The target was the flagellar protein FlbD from the Terrabacteria group, possibly a single domain of it.

Target sequence: MIELKRLNGEIYYLNPLLIETVEARPDVVITLITGKKLVVANTLDEVLAAFQSAMRLFTPTQVAWEVFKNTRHES

Starting nanobody, numbered sequentially along the chain: QVQLVESGGGLVQPGRSLRLSCAASGYGIIFIHMAWYRQAPGKQRELVASIILFGPTEYADSVKGRFTISRDNGKNTVYLQMNSLKPEDTAVYYCNVALGKYWGQGTQVTVSS

The predicted pose of the binder on its target:
Amino acid sequence: MIELKRLNGEIYYLNPLLIETVEARPDVVITLITGKKLVVANTLDEVLAAFQSAMRLFTPTQVAWEVFKNTRHES
Amino acid sequence: QVQLVESGGGLVQPGRSLRLSCAASGYGIIFIHMAWYRQAPGKQRELVASIILFGPTEYADSVKGRFTISRDNGKNTVYLQMNSLKPEDTAVYYCNVALGKYWGQGTQVTVSS
């Protein structure tokens, strides 16, 4: 899970595996694999750092890797 | 607007190596999922390798141990290092971003003696 902040200050937790793209124009917009767009108050660097930290938690053992792989194939 | 340009294909002998590159144009957009697919004549396009930004890679069983996918972190360039090439690797190789949404034009890889 990554912690994001909406423009109104609300905290939002997002499964990083749902993220398709991240762009800054000038607000940071996250596009999900469903096509849904989220506008966040975080900077691009903050989103990327949070994503990178979350991905370190998925550094695989064999079992964790296979679960992760199978979830992605269904999306 | 996203454009993908593949390069690095060619004709090589069995056992040799090639490195494919794909650059996605698009200012300010970072793609989380990038992949390489291939299509041999008369066959369906198949997934060869995939990579998640800062995250895990995945490979088709037929290329595990021989092919390596990589990317520049935080950029939209993906690579496929293909070692120990076999005639069955002959195909047009396509890069893909956004889980099937954007595709390159393809680059031909031919492995033949």
């Amino acid at each position: 899970m990554i912690e994001l902040k909406r423009l109104n200050g609300e905290i939002y937790y997002l499964n990083p595996l749902l993220i398709e793209t991240v762009e800054a124009r000038p607000d940071v917009v996250i596009t999900l694999i469903t096509g849904k767009k989220l506008v966040v108050a975080n900077t691009l660097d903050e989103v990327l750092a949070a994503f990178q930290s979350a991905m370190r938690l998925f550094t695989p053992t064999q079992v964790a890797w296979e679960v992760f792989k199978n979830t992605r194939h269904e999306s | 607007q996203v454009q993908l340009v593949e390069s690095g294909g060619g004709l090589v002998q069995p056992g040799r190596s090639l490195r494919l590159s794909c650059a996605a144009s698009g200012y300010g957009i970072i793609f989380i999922h990038m992949a390489w697919y291939r299509q041999a004549p008369g066959k369906q396009r198949e997934l060869v390798a995939s990579i998640i930004l800062f995250g895990p890679t995945e490979y088709a069983d037929s290329v595990k141990g021989r092919f390596t996918i990589s990317r520049d972190n935080g950029k939209n360039t993906v690579y496929l290092q293909m070692n120990s090439l076999k005639p069955e690797d002959t195909a047009v190789y396509y890069c893909n971003v956004a889980l099937g949404k954007y595709w390159g034009q393809g680059t031909q890889v031919t492995v033949s003696s």

However plausible, all structures and binding effects described here were computed, not measured.

The first mutant changed the nanobody's Ile30 to Thr in CDR1 and Gly55 to Glu in CDR2, and it ranked far worse than the start, with no reliable placement on the target. Ile30 had made a backbone hydrogen bond with target Val22 and rested against Leu44 and Leu48, while Gly55 had grazed target Met55. Both substitutions brought polar groups to greasy surfaces, so either could have been responsible.

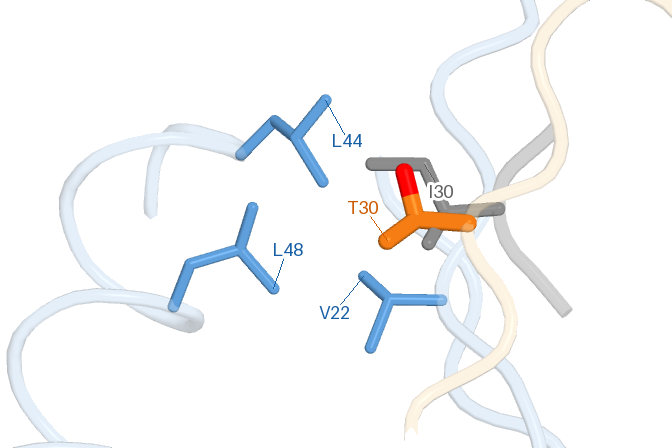
Ile30 to Thr near target Val22, Leu44 and Leu48, with the old side chain gray, the new one orange and target residues blue. In every panel, a dashed line is a polar contact in that particular model; the text goes by what most predictions agree on, which may be fewer bonds.

Changing Ile29 to Lys in CDR1 was predicted to be tolerated. The isoleucine had lain across Thr21 and Glu23 of a target strand. Lysine kept only Glu23, without a salt bridge, and binder His33 gained a hydrogen bond to the backbone of target Ile19. The starting design remained the running best.

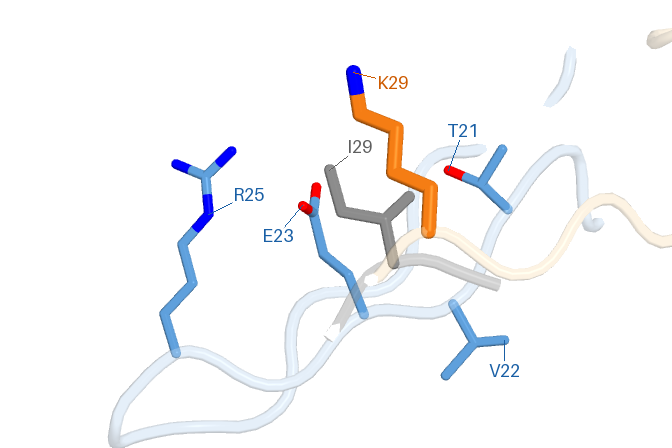
Ile29 to Lys beside target Thr21, Val22, Glu23 and Arg25.

With Ile52 to Asp in CDR2 and Leu99 to Asp in CDR3, predicted affinity decreased sharply, and the complex could not be modelled with confidence. Binder Ile52 had sat at the edge of target Phe51 and Met55, and Leu99 had leaned on target Ile33. Carboxylates are costly to strip of water and probably suited these nonpolar neighbours poorly.

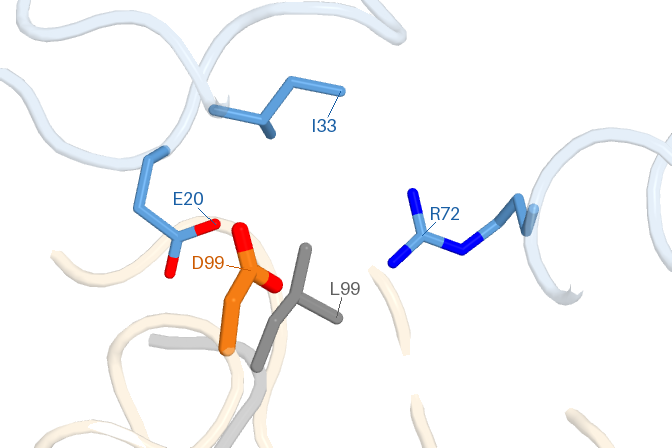
Leu99 to Asp, laid onto the earlier pose, near target Glu20, Ile33 and Arg72.

The mutant carrying Phe31 to Trp in CDR1 and Gly55 to Phe ranked better and became the running best. The larger indole kept the contact with target Thr21 and extended to Glu20. Where glycine had offered no side chain, Phe55 met a hydrophobic patch of target Met55, Phe58, Pro60 and Val63. The binding orientation shifted, and binder Leu99 left target Ile33 for Thr71. Both rings plausibly buried more surface, though their contributions could not be separated.

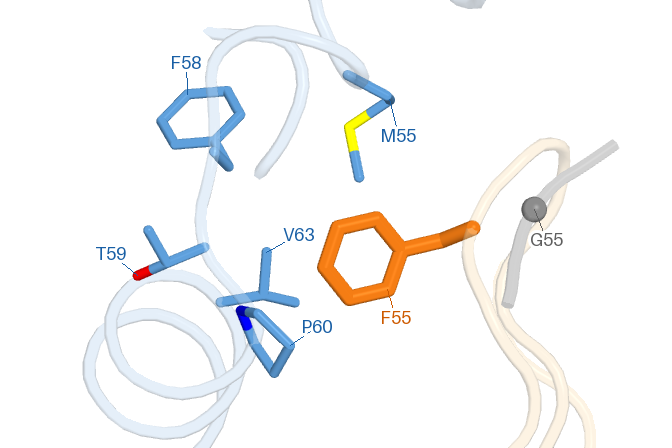
Gly55 to Phe among target Met55, Phe58, Thr59, Pro60 and Val63, with the old binder laid onto the new pose.

Ile30 to Val together with Leu53 to Tyr in CDR2 was predicted to be severely damaging. The shorter valine kept the backbone bond to target Val22 and the contact with Leu48, but lost Leu44. Tyr53 added target Leu48 to the Phe51 contact that leucine had made. The nanobody moved, and its Phe54 came away from target Leu48, Phe51 and Gln52. New contacts from binder His33 and Ile52 apparently did not compensate.

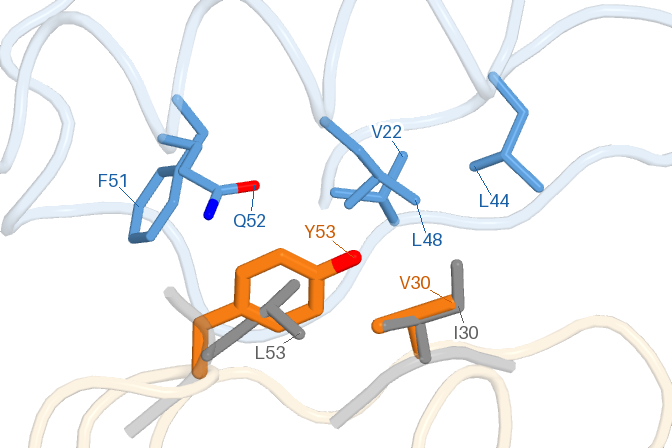
Ile30 to Val and Leu53 to Tyr with target Val22, Leu44, Leu48, Phe51 and Gln52.

A mutant combining Ile29 to Thr with Gly100 to Lys in CDR3 was expected to be a weaker binder than the running best. Threonine stayed against target Thr21 and replaced the packing against Glu23 with a hydrogen bond. Neither residue at binder position 100 held a steady contact with the target, so the visible change lay at position 29.

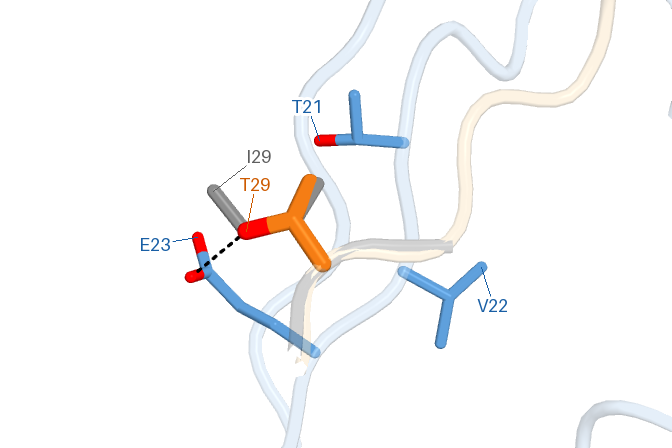
Ile29 to Thr alongside target Thr21, Val22 and Glu23.

Substituting Ile32 to Thr in CDR1 and Phe54 to Arg gave a mutant that ranked far worse and had no dependable binding mode. Ile32 had bonded backbone to backbone with target Glu20 while nestling against Ile19, Glu20 and Phe51. Phe54 had covered target Leu48, Phe51 and Gln52. Putting polar side chains on both sides of this shared Phe51 probably undermined the hydrophobic centre of the interface.

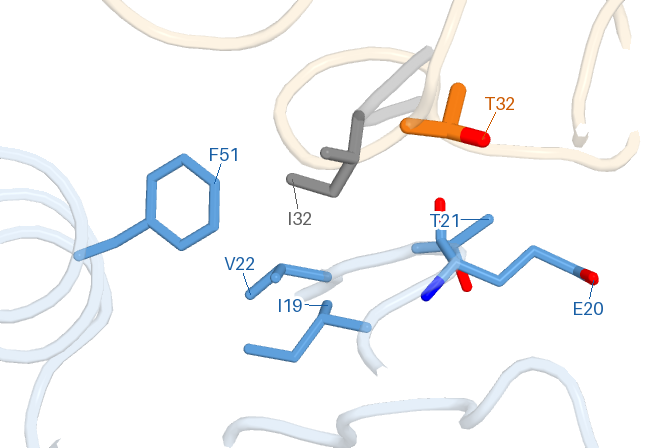
Ile32 to Thr, laid onto the earlier pose, near target Ile19, Glu20, Thr21, Val22 and Phe51.

Leu99 to Ala left predicted affinity essentially unchanged and was not carried forward. Leucine had packed against target Val67 and Thr71, which alanine only brushed. Those contacts therefore seemed to be worth little.

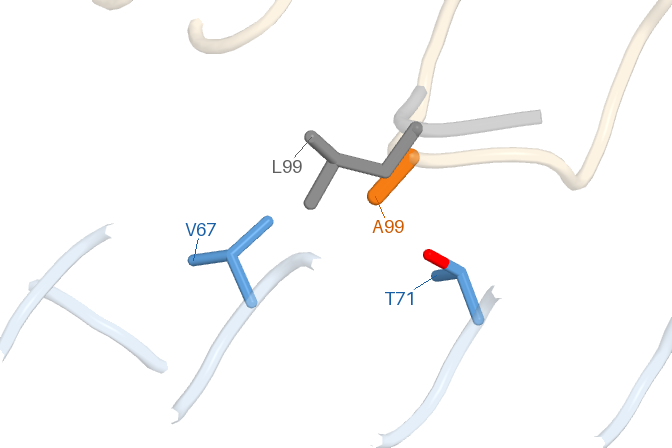
Leu99 to Ala opposite target Val67 and Thr71.

On its own, Ile29 to Thr ranked worse than the running best. Threonine again touched target Thr21 and hydrogen-bonded to Glu23, while binder Leu99 lost target Thr71. The predicted decrease thus did not require Lys100. A hydrogen bond in competition with water may have been a poor exchange for the aliphatic surface that isoleucine, and to some extent lysine, could lay against Glu23.

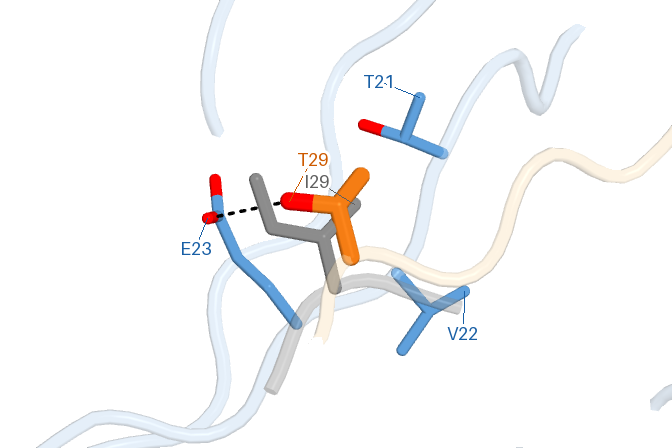
Ile29 to Thr as a single substitution, with target Thr21, Val22 and Glu23.

Predicted affinity decreased greatly for Gly28 to Tyr in CDR1 paired with Lys101 to Thr in CDR3. Glycine had skimmed target Val22, Glu23 and Ala24, whereas tyrosine lay against Arg25. Binder Lys101 had formed a salt bridge with target Glu20, and threonine made no lasting contact. The nanobody shifted, bringing its Leu99 back to target Ile33. Either the added bulk or the lost charge pair could have accounted for the result.

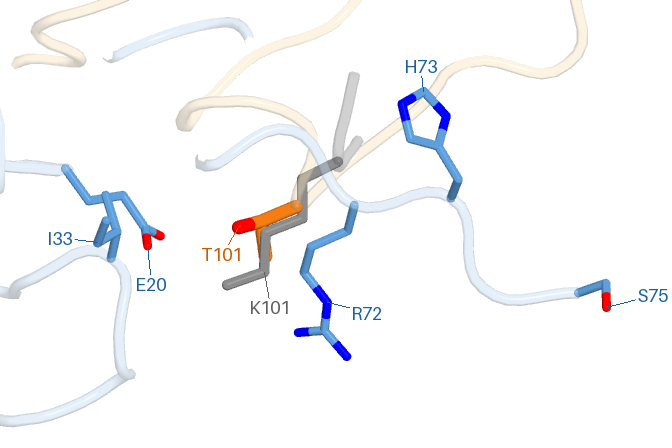
Lys101 to Thr near target Glu20, Ile33, Arg72, His73 and Ser75.

Leu53 to Tyr alone was expected to give a much weaker binder. Tyrosine once more reached target Leu48 as well as Phe51, the nanobody moved, and its Phe54 lost target Leu48, Phe51 and Gln52. Binder Ile52 settled against target Phe51 and Met55, and His33 bonded to the target's Ile19 backbone. The tyrosine was sufficient for the predicted damage, apparently by crowding its neighbour off the target helix.

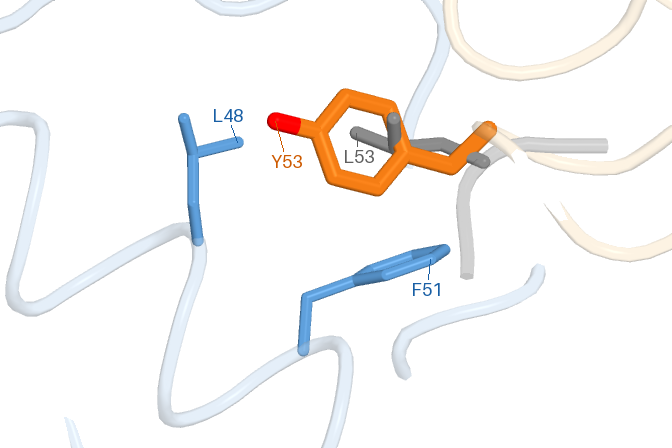
Leu53 to Tyr against target Leu48 and Phe51.

The CDR3 pair Ala98 to Arg and Leu99 to Tyr ranked worse. Alanine had simply touched target Glu20, while arginine formed a salt bridge with it, contacted target Ile33 and hydrogen-bonded to that residue's backbone. Tyr99 added Ile33 to the Val67 and Thr71 contacts of leucine. Binder Lys101, however, lost its own salt bridge to Glu20, so the arginine may only have displaced an existing partner.

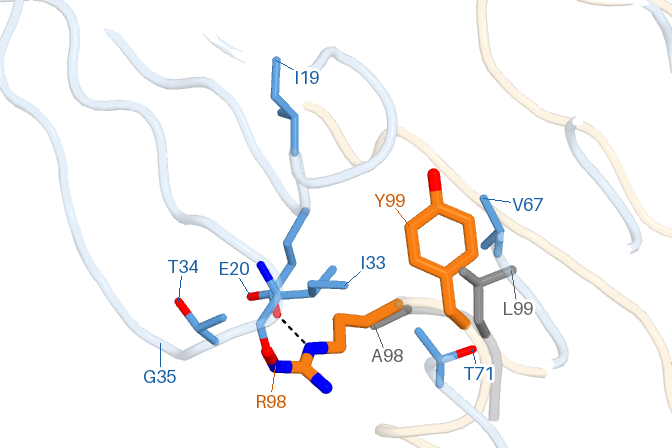
Ala98 to Arg and Leu99 to Tyr with target Ile19, Glu20, Ile33, Thr34, Gly35, Val67 and Thr71.

Gly28 to Met was predicted to be highly damaging. Of glycine's light contacts with target Val22, Glu23 and Ala24, methionine retained only Glu23, and binder Tyr27 came to rest on target Arg25. These small changes hardly explained so large an effect. Since the Tyr28 mutant had also fared badly, the loop may have needed glycine's small size or backbone freedom.

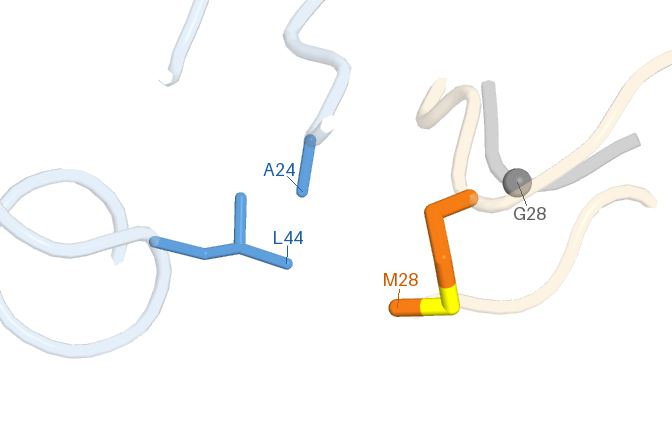
Gly28 to Met near target Ala24 and Leu44.

When Ala98 to Glu was combined with Tyr102 to Gln in CDR3, the mutant ranked far worse, and its position on the target became uncertain. Ala98 had sat against target Glu20, which Tyr102 had only just reached. Repulsion between the two glutamates was a likely cause, although the loss of the tyrosine may have contributed.

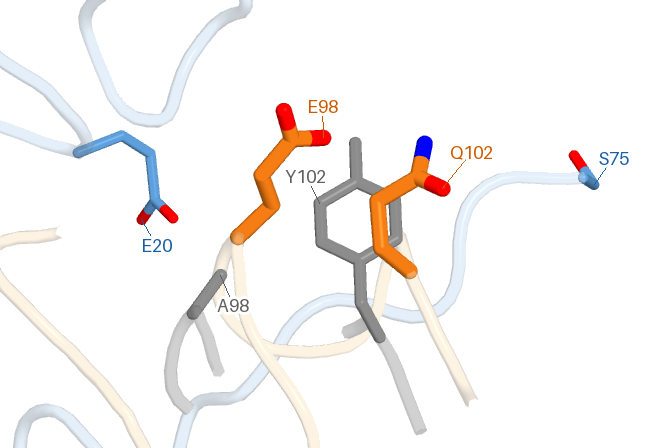
Ala98 to Glu and Tyr102 to Gln near target Glu20 and Ser75.

Changing Trp31 to Leu brought a steep decrease in predicted affinity, and no convincing complex emerged. Tryptophan had spread over target Glu20 and Thr21, and the original phenylalanine had covered Thr21. Hydrophobicity alone seemed insufficient here, with a flat aromatic face better suited to the strand.

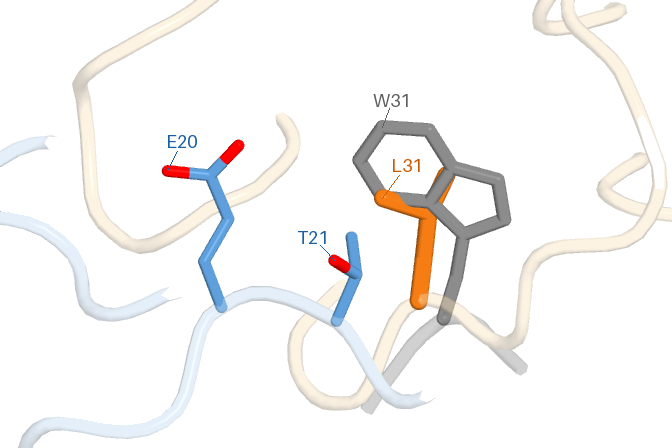
Trp31 to Leu over target Glu20 and Thr21.

Phe54 to Tyr with Leu99 to Pro was predicted to be advantageous, and this mutant took over as the running best. Tyrosine preserved the ring's contacts with target Leu48, Phe51 and Gln52, while proline kept target Val67 and gave up Thr71. The contacts did not explain the gain. Proline may have stiffened CDR3, or the hydroxyl may have suited the polar surroundings of Gln52, but neither substitution was tested alone.

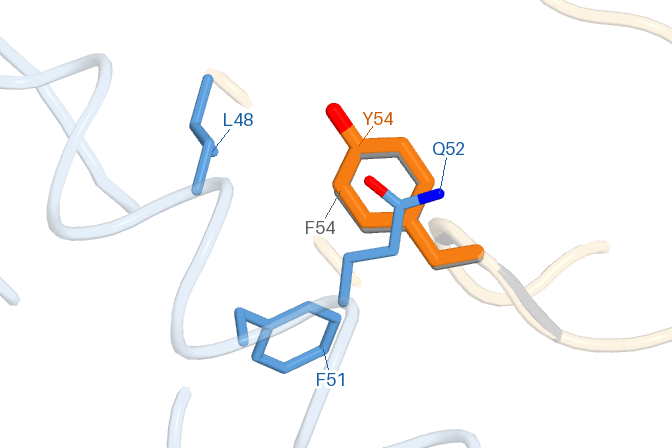
Phe54 to Tyr against target Leu48, Phe51 and Gln52.

His33 to Phe in CDR1 was expected to make a stronger binder and was carried forward as the running best. In the preceding design, histidine had held no steady contact with the target. Phenylalanine engaged Val67 and Phe68 on a target helix, suggesting that a nonpolar ring of similar size could use hydrophobic surface that the imidazole had left unclaimed.

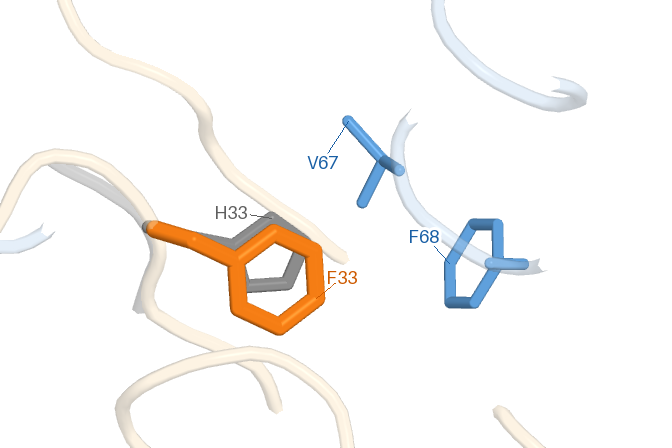
His33 to Phe beside target Val67 and Phe68.

Ile29 to Tyr together with Tyr102 to His ranked far worse. Tyr29 kept isoleucine's contacts with target Thr21 and Glu23 and added hydrogen bonds to Glu23 and Arg25, while His102, like the tyrosine before it, only skirted target Glu20. Nothing in these contacts accounted for the drop, and either substitution could have caused it. As with Thr29, new hydrogen bonds came without a predicted benefit.

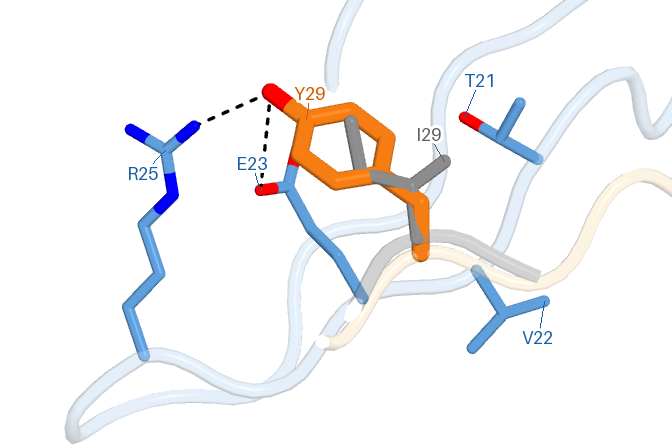
Ile29 to Tyr near target Thr21, Val22, Glu23 and Arg25.

The best design overall carried Phe31 to Trp, His33 to Phe, Phe54 to Tyr, Gly55 to Phe and Leu99 to Pro. It ranked far better than the start, and its interface was modelled with confidence.

Final nanobody: QVQLVESGGGLVQPGRSLRLSCAASGYGIIWIFMAWYRQAPGKQRELVASIILYFPTEYADSVKGRFTISRDNGKNTVYLQMNSLKPEDTAVYYCNVAPGKYWGQGTQVTVSS

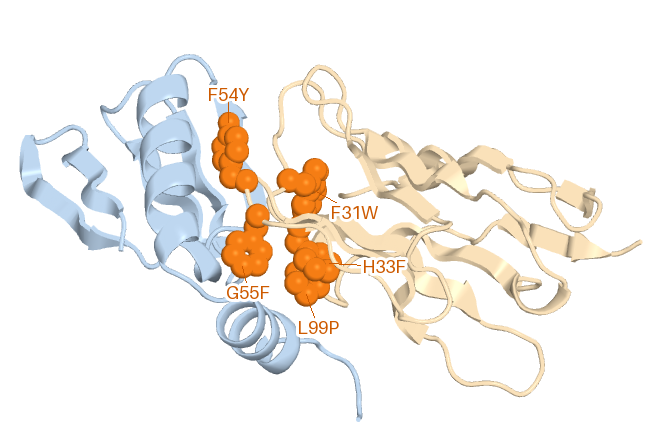
The whole final complex, with the target pale blue, the nanobody pale orange and the side chains that differ from the start as orange spheres.

Taken together, the predictions favored a binder that paired its CDR1 backbone with the target strand at Glu20 and Val22 and covered the nearby helices with hydrophobic side chains. Binder Ile30 and Ile32 supplied that pairing while reaching target Leu44, Leu48, Ile19 and Phe51. The favored designs placed aromatic rings at binder position 31 over target Glu20 and Thr21, at 33 against Val67 and Phe68, at 54 on Leu48, Phe51 and Gln52, and at 55 in the patch from Met55 to Val63. They kept the binder's Gly28, an aliphatic residue at 29, a compact Leu53, and a small Ala98 that left target Glu20 to pair with binder Lys101. Position 99 needed little bulk.

The predictions disfavored a side chain at binder position 28, leucine at 31 and tyrosine at 53. Mutants that put polar or charged groups on the hydrophobic patches, or an acid beside target Glu20, also ranked poorly, though always with a second substitution present. Extra hydrogen bonds and salt bridges were not favored for their own sake, particularly when they replaced existing packing or displaced a neighbour.